User: The target is glutathione peroxidase from leotiomyceta.

Target sequence: MASATTFYDFSPPDKKGNPYPLTNFKGKVVLVVNTASKCGFTPQFAGLEKLYKSIEAKHPGAFTILGFPCNQFGNQDPGSNDDIQSFCQVNYGVTFPVLGKIDVNGSKAEPVFEWIKAQKPGLFGVKRVLWNFEKALINSKGEVVGRWRSITKPESLEATIVKEIENAQKSGDIPAPAPTATETAAAPAQAETEAKEA

Starting nanobody, numbered sequentially: EVQLVESGGGLVQPGGSLRLSCAASGFISSFNQTAWYRQAPGKGRELVAGIMKDGFSLYADSVKGRFTISRDNAKNTLYLQMNSLRPEDTAVYYCAASRGGGGFDLEPFQYWGQGTLVTVSS

Structure prediction before any mutation:
């Protein structure tokens, strides 16, 4: 009857301030990143987008990144949600979801970040986010499986994320890739006309 | 299996110094995170200082400027130099370590020592 709390129990605000149900990410591996637009680590948005596209190409629908803007570290994300969305798209071509600005520490901290810190305390067991661009990885069961410091480049995480996707495919949480039956590429956009049974 | 053994505790007067050592049965260089914790009577265990494999360190505010954490991979030892000791530093001191396996660098501490008592009293 009692169930453990998971990532999916939370609904942080989207860019418009509306609840954004994290249940939408069942069946995916999720990388959670607290972000900023005016930080020395802000160029990591490019690495995050590259990581997102690389894994999407290999495992469509199996992975996403959630960016959580936060102004608590050096006041390095002071703009409105609309400013932040425009910044990410215009400067870095970001295609993964960037949500509404939140607090990650303190009395007003977003509940999902309080939960992440409780599940996997940060550096030296300290239950705080210490700077912009920390990363937390959520497996396909909605569990925090690991965290990384701000200095860790997003691109270096690919192998670890793919391993979690493959684990989820073995457990059945994410569909395993089906063997390809077709050998032709004559109409790549119209491949369903080639998938007829014989 | 990995064992951590602390030494160097004892009785010291306020203002004195002690150096704690933590010897590892495996290679200390294999641990991503290493730290010292302490537990005073009737209180919970608290972080004193931590040091990453890459040299980044963090100190509790109460010990900053007085304590220095260090790793010596050649001697396979984690150290805590404690200077300007105060009666409130009286506690059992524990070393802790984590490997950071699975490609994750912020793993919970997996290994803990048995502790060494530090008593600061006049």
């Amino acid at each position: 009857m009692a169930s453990a709390t998971t990532f999916y129990d939370f609904s942080p605000p989207d860019k418009k301030g509306n609840p954004y149900p994290l249940t939408n990410f069942k069946g995916k591996v999720v990388l959670v990143v607290n972000t900023a637009s005016k930080c020395g680590f802000t160029p990591q948005f490019a690495g995050l987008e590259k990581l997102y596209k690389s894994i999407e190409a290999k495992h469509p629908g199996a992975f996403t990144i959630l960016g959580f803007p936060c102004n608590q570290f050096g006041n390095q994300d002071p703009g409105s949600n609309d400013d932040i969305q425009s910044f990410c798209q215009v400067n870095y071509g970001v295609t993964f979801p960037v949500l509404g600005k939140i607090d990650v520490n303190g009395s007003k901290a977003e509940p999902v970040f309080e939960w992440i810190k409780a599940q996997k305390p940060g550096l030296f067991g300290v239950k705080r986010v210490l700077w912009n661009f920390e990363k937390a990885l959520i497996n396909s069961k909605g569990e925090v499986v690991g965290r990384w410091r701000s200095i860790t480049k997003p691109e270096s995480l690919e192998a670890t994320i793919v391993k979690e996707i493959e684990n989820a495919q073995k457990s059945g949480d994410i569909p395993a890739p089906a063997p390809t039956a077709t050998e032709t590429a004559a109409a790549p956009a119209q491949a369903e006309t080639e998938a007829k049974e014989a | 299996e990995v064992q951590l053994v602390e030494s160097g505790g004892g009785l010291v007067q306020p203002g004195g110094s002690l150096r704690l050592s933590c010897a590892a049965s495996g290679f200390i260089s294999s641990f991503n995170q290493t730290a010292w914790y302490r537990q005073a009577p009737g209180k919970g265990r608290e972080l004193v200082a931590g040091i990453m494999k890459d040299g980044f360190s963090l100190y509790a505010d109460s010990v900053k400027g007085r304590f220095t954490i260090s790793r010596d991979n050649a001697k396979n030892t984690l150290y805590l130099q404690m200077n300007s000791l105060r009666p409130e530093d009286t506690a059992v001191y524990y070393c802790a370590a984590s490997r950071g396996g699975g490609g994750f660098d912020l793993e919970p501490f997996q290994y803990w020592g048995q502790g060494t008592l530090v008593t600061v009293s006049s």

Reply: Every structure and outcome here is predicted by computation rather than measured.

User: What do the binder substitutions Q33→F and M52→L do?

Reply: Predicted affinity falls. In CDR1, Q33 hydrogen-bonds to the backbone of target F124, while M52 in CDR2 rests against target L123, F124 and R149. Phenylalanine cannot make that bond, which may matter, but the variant has no reliable pose to inspect.

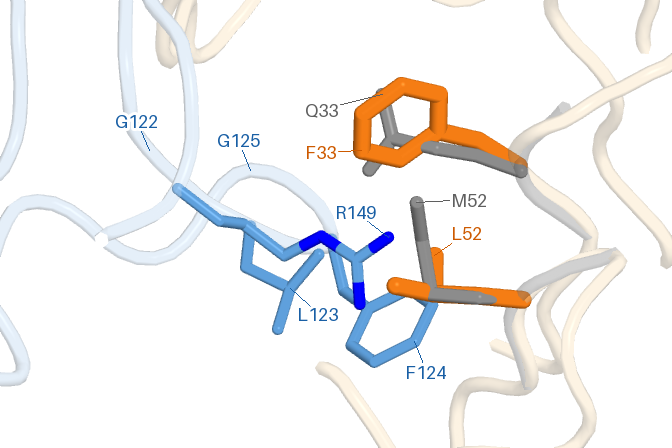
Q33→F and M52→L overlaid near target F124 and R149, with old side chains gray, new ones orange and target residues blue. In every panel, a dashed line is a polar contact in that particular model; the text goes by what most predictions agree on, which may be fewer bonds.

User: Back on the starting design, what about A35→L and D105→N?

Reply: The modelled interaction gets weaker. A35 grazes target F124, and D105 in CDR3 forms a salt bridge with target R149 and a hydrogen bond with T152. The new contacts are uncertain; lost charge or crowding by leucine could be responsible.

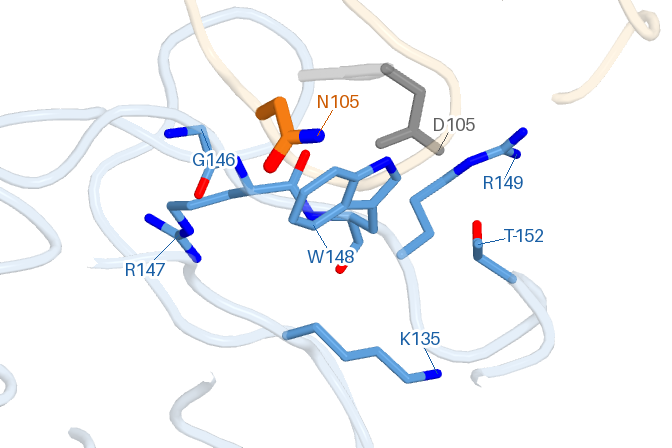
D105→N overlaid near target R149 and T152.

User: F56→M and E107→V?

Reply: Predicted affinity falls sharply, leaving no trustworthy pose. F56 lies against target L123 and F124, whereas E107 has no steady partner. Methionine may cover that hydrophobic loop less well, though either substitution could contribute.

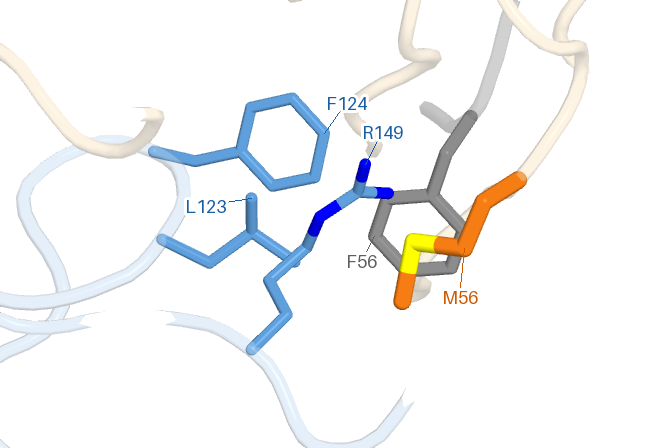
F56→M near target L123 and F124.

User: A35→I and F104→P?

Reply: These are predicted to be very harmful. F104 covers target V145, G146, W148 and T160. Proline might distort CDR3 and isoleucine might crowd target F124, but neither can be placed confidently.

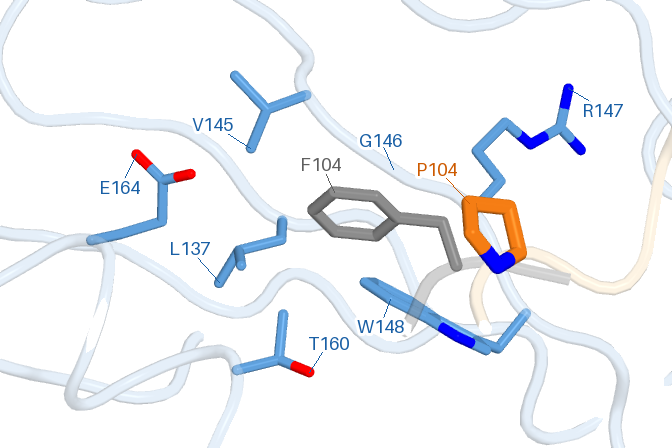
F104→P near target V145, G146 and W148.

User: G50→L and E107→Y?

Reply: The modelled interaction gets much weaker, and its geometry is unclear. G50 only brushes target F124, so leucine may fill space the ring needs. E107 has no stable contact whose loss would explain this.

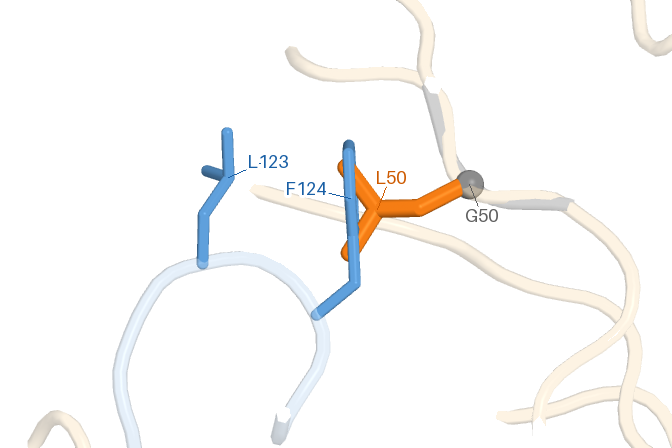
G50→L overlaid near target L123 and F124.

User: Q33→Y and T34→Q?

Reply: This pair is predicted to diminish binding greatly. Q33 bonds to the backbone of target F124, which T34 scarcely reaches. Larger side chains may fit poorly here, though no dependable pose shows it.

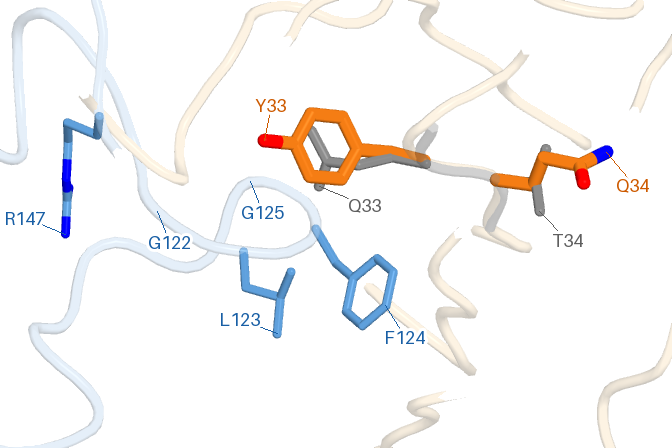
Q33→Y and T34→Q overlaid near target F124.

User: D105→E and P108→Y?

Reply: Predicted affinity falls steeply, with the new contacts unresolved. Glutamate retains the charge that pairs with target R149. P108 has no consistent partner, but replacing its rigid ring could reshape CDR3.

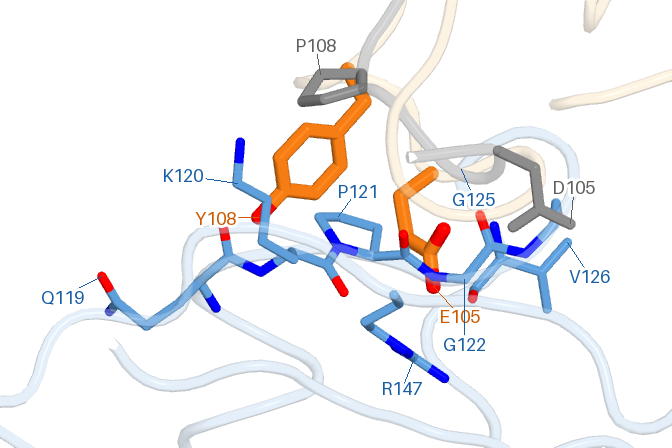
D105→E and P108→Y overlaid near target K120, L123 and R147.

User: D105→E and L106→Y?

Reply: Predicted affinity rises, making this the running best. E105 keeps the links to target R149 and T152 and adds hydrogen bonds to the R147 and R149 backbones. Y106 preserves leucine's packing against target L123 and R147 through R149, and also reaches G122. The extra reach may outweigh the hydrogen bonds lost at binder positions 33 and 106.

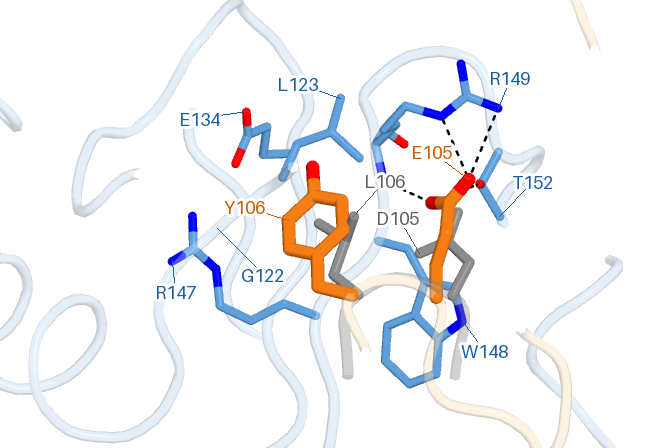
D105→E and L106→Y near target G122, R147 and R149.

User: Building on that, G50→E and Y106→F?

Reply: The modelled interaction gets far weaker, with no settled pose. Phenylalanine keeps the ring of Y106 but lacks its hydroxyl, while glutamate brings bulk and charge beside hydrophobic target F124. Both designs that replace G50 fare badly, suggesting limited room there.

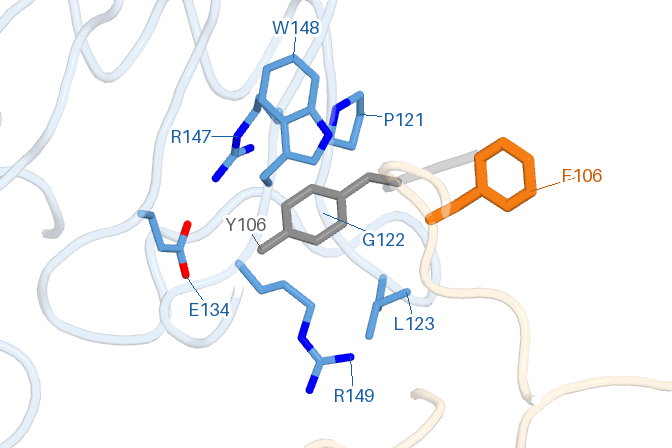
Y106→F near target G122, L123 and R147.

User: L58→R and G103→I?

Reply: They are predicted to be strongly harmful. L58 nestles against target F124, V126 and L130, a greasy patch that probably suits arginine poorly. Branched isoleucine might also disturb G103's backbone hydrogen bond to target W148. The new arrangement is uncertain.

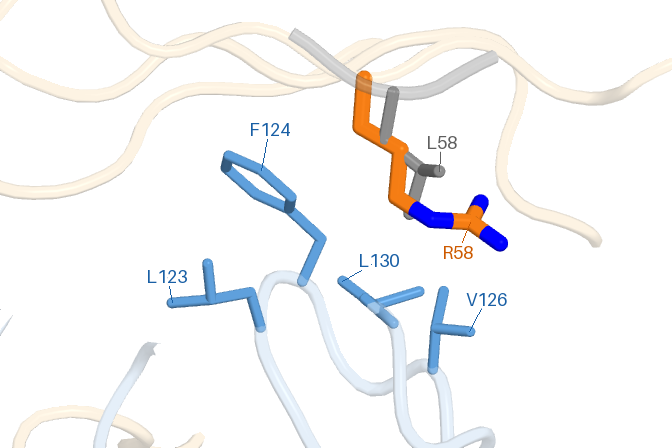
L58→R near target F124, V126 and L130.

User: G103→M and Y106→Q?

Reply: Together they are predicted to boost binding, and both are carried forward. The pose shifts: M103 packs against target L123 and R149 in place of glycine's bond to W148. Q106 trades tyrosine's broad packing for a hydrogen bond to the backbone of target A118 and contact with P121. Binder F104 also gains target G122, L123 and R149, so the benefit may come from the whole rearrangement.

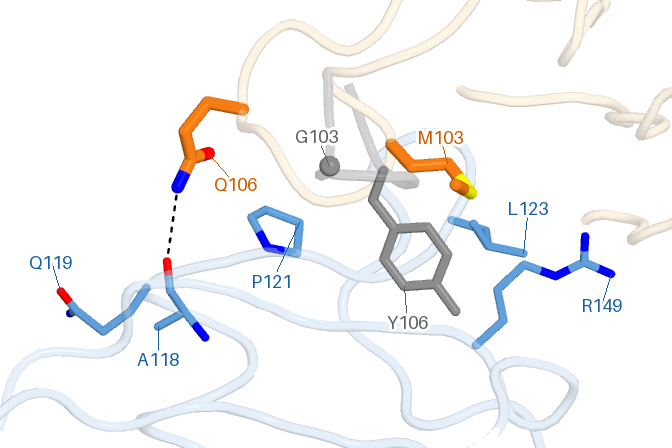
G103→M and Y106→Q near target A118, P121, L123 and R149, with the old binder superimposed.

User: F104→G and F109→M?

Reply: Predicted affinity holds about level, so the running best stays. F104's packing against target G122, L123 and R147 through R149 gives way to glancing contacts, and M109 merely skims target F124, where F109 sits snugly. As the pose moves, binder Q33 regains its bond to target F124 and binder M103 reaches target V145, perhaps compensating.

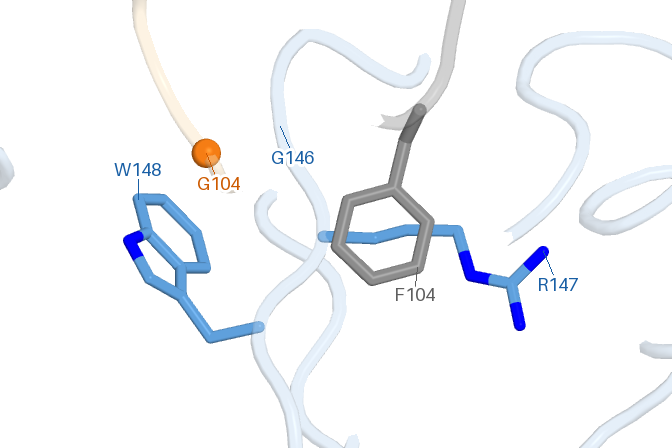
F104→G near target G146, R147 and W148, with the old binder superimposed.

User: D54→V and F104→E?

Reply: These are predicted to diminish binding severely, leaving the pose undefined. Valine cannot keep D54's salt bridge to target R149, and glutamate probably suits target L123 and W148 less well than F104 does.

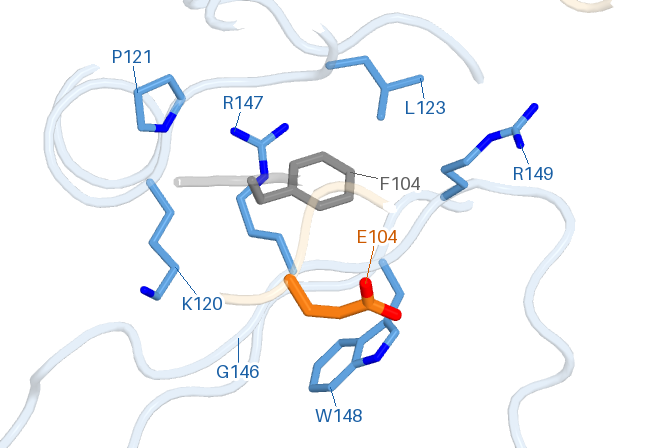
F104→E overlaid near target L123, W148 and R149.

User: Q106→Y and F109→M?

Reply: The modelled interaction gets stronger, giving a new running best. In another shift of pose, Y106 exchanges glutamine's contacts for packing across target K120, G122, L123 and R147 through R149. M109 hardly meets target F124, but binder Q33 and A35 close against it. Tyrosine's broad ring plausibly contributes, although neither substitution is tested alone.

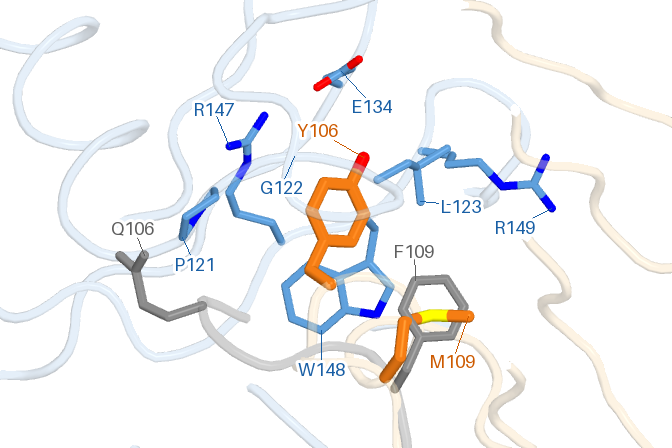
Q106→Y and F109→M near target L123, R147 and R149, with the old binder superimposed.

User: M103→G and Y106→E?

Reply: Predicted affinity falls a long way, and no clear pose emerges. Glycine removes the side chain lying on target G146 and W148, while glutamate replaces a well-packed ring with a charge. Earlier designs tolerate G103, which casts suspicion on E106, though both could contribute.

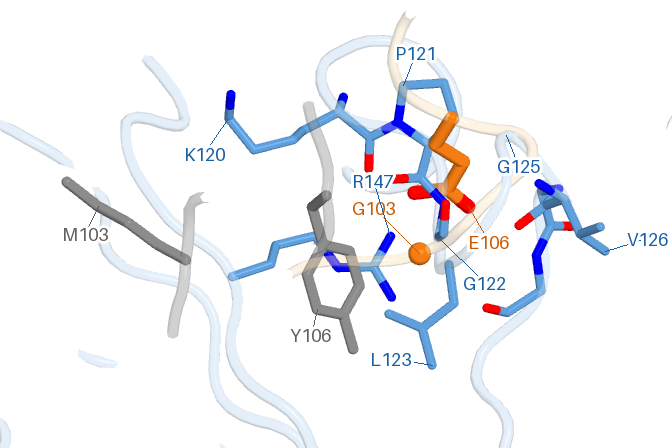
M103→G and Y106→E overlaid near target K120, L123 and R147.

User: Which design is best overall?

Reply: The one carrying G103→M, D105→E, L106→Y and F109→M, all in CDR3. Its predicted affinity is far above that of the start, and its interface is modelled with confidence.

Final sequence: EVQLVESGGGLVQPGGSLRLSCAASGFISSFNQTAWYRQAPGKGRELVAGIMKDGFSLYADSVKGRFTISRDNAKNTLYLQMNSLRPEDTAVYYCAASRGGGMFEYEPMQYWGQGTLVTVSS

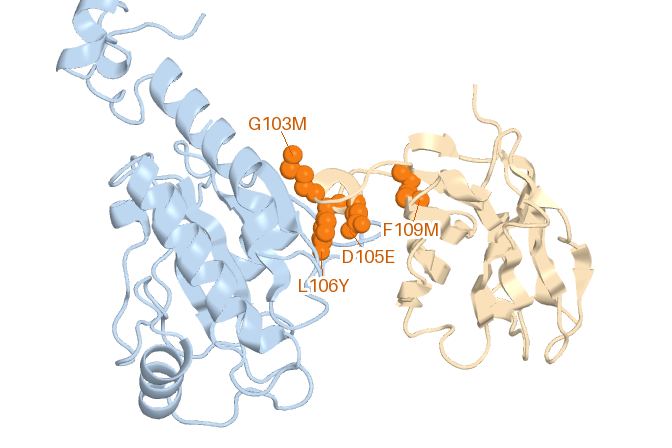
The final complex, with the target pale blue, the binder pale orange and the substituted side chains as orange spheres.

User: What does this target want from a binder?

Reply: The predictions favor hydrophobic binder residues L47, M52, F56 and L58 around the target loop bearing L123 and F124, with binder Y37 bonding to its backbone. They favor acidic D54 and E105 facing target R149, E107 facing target K120, M103 against target W148, and Y106 spanning the target's loop and strand. Paired substitutions leave individual blame uncertain, but the predictions disfavor added bulk at binder positions 35 and 50, aromatics at 33, proline or glutamate at 104, arginine at 58 and glutamate at 106.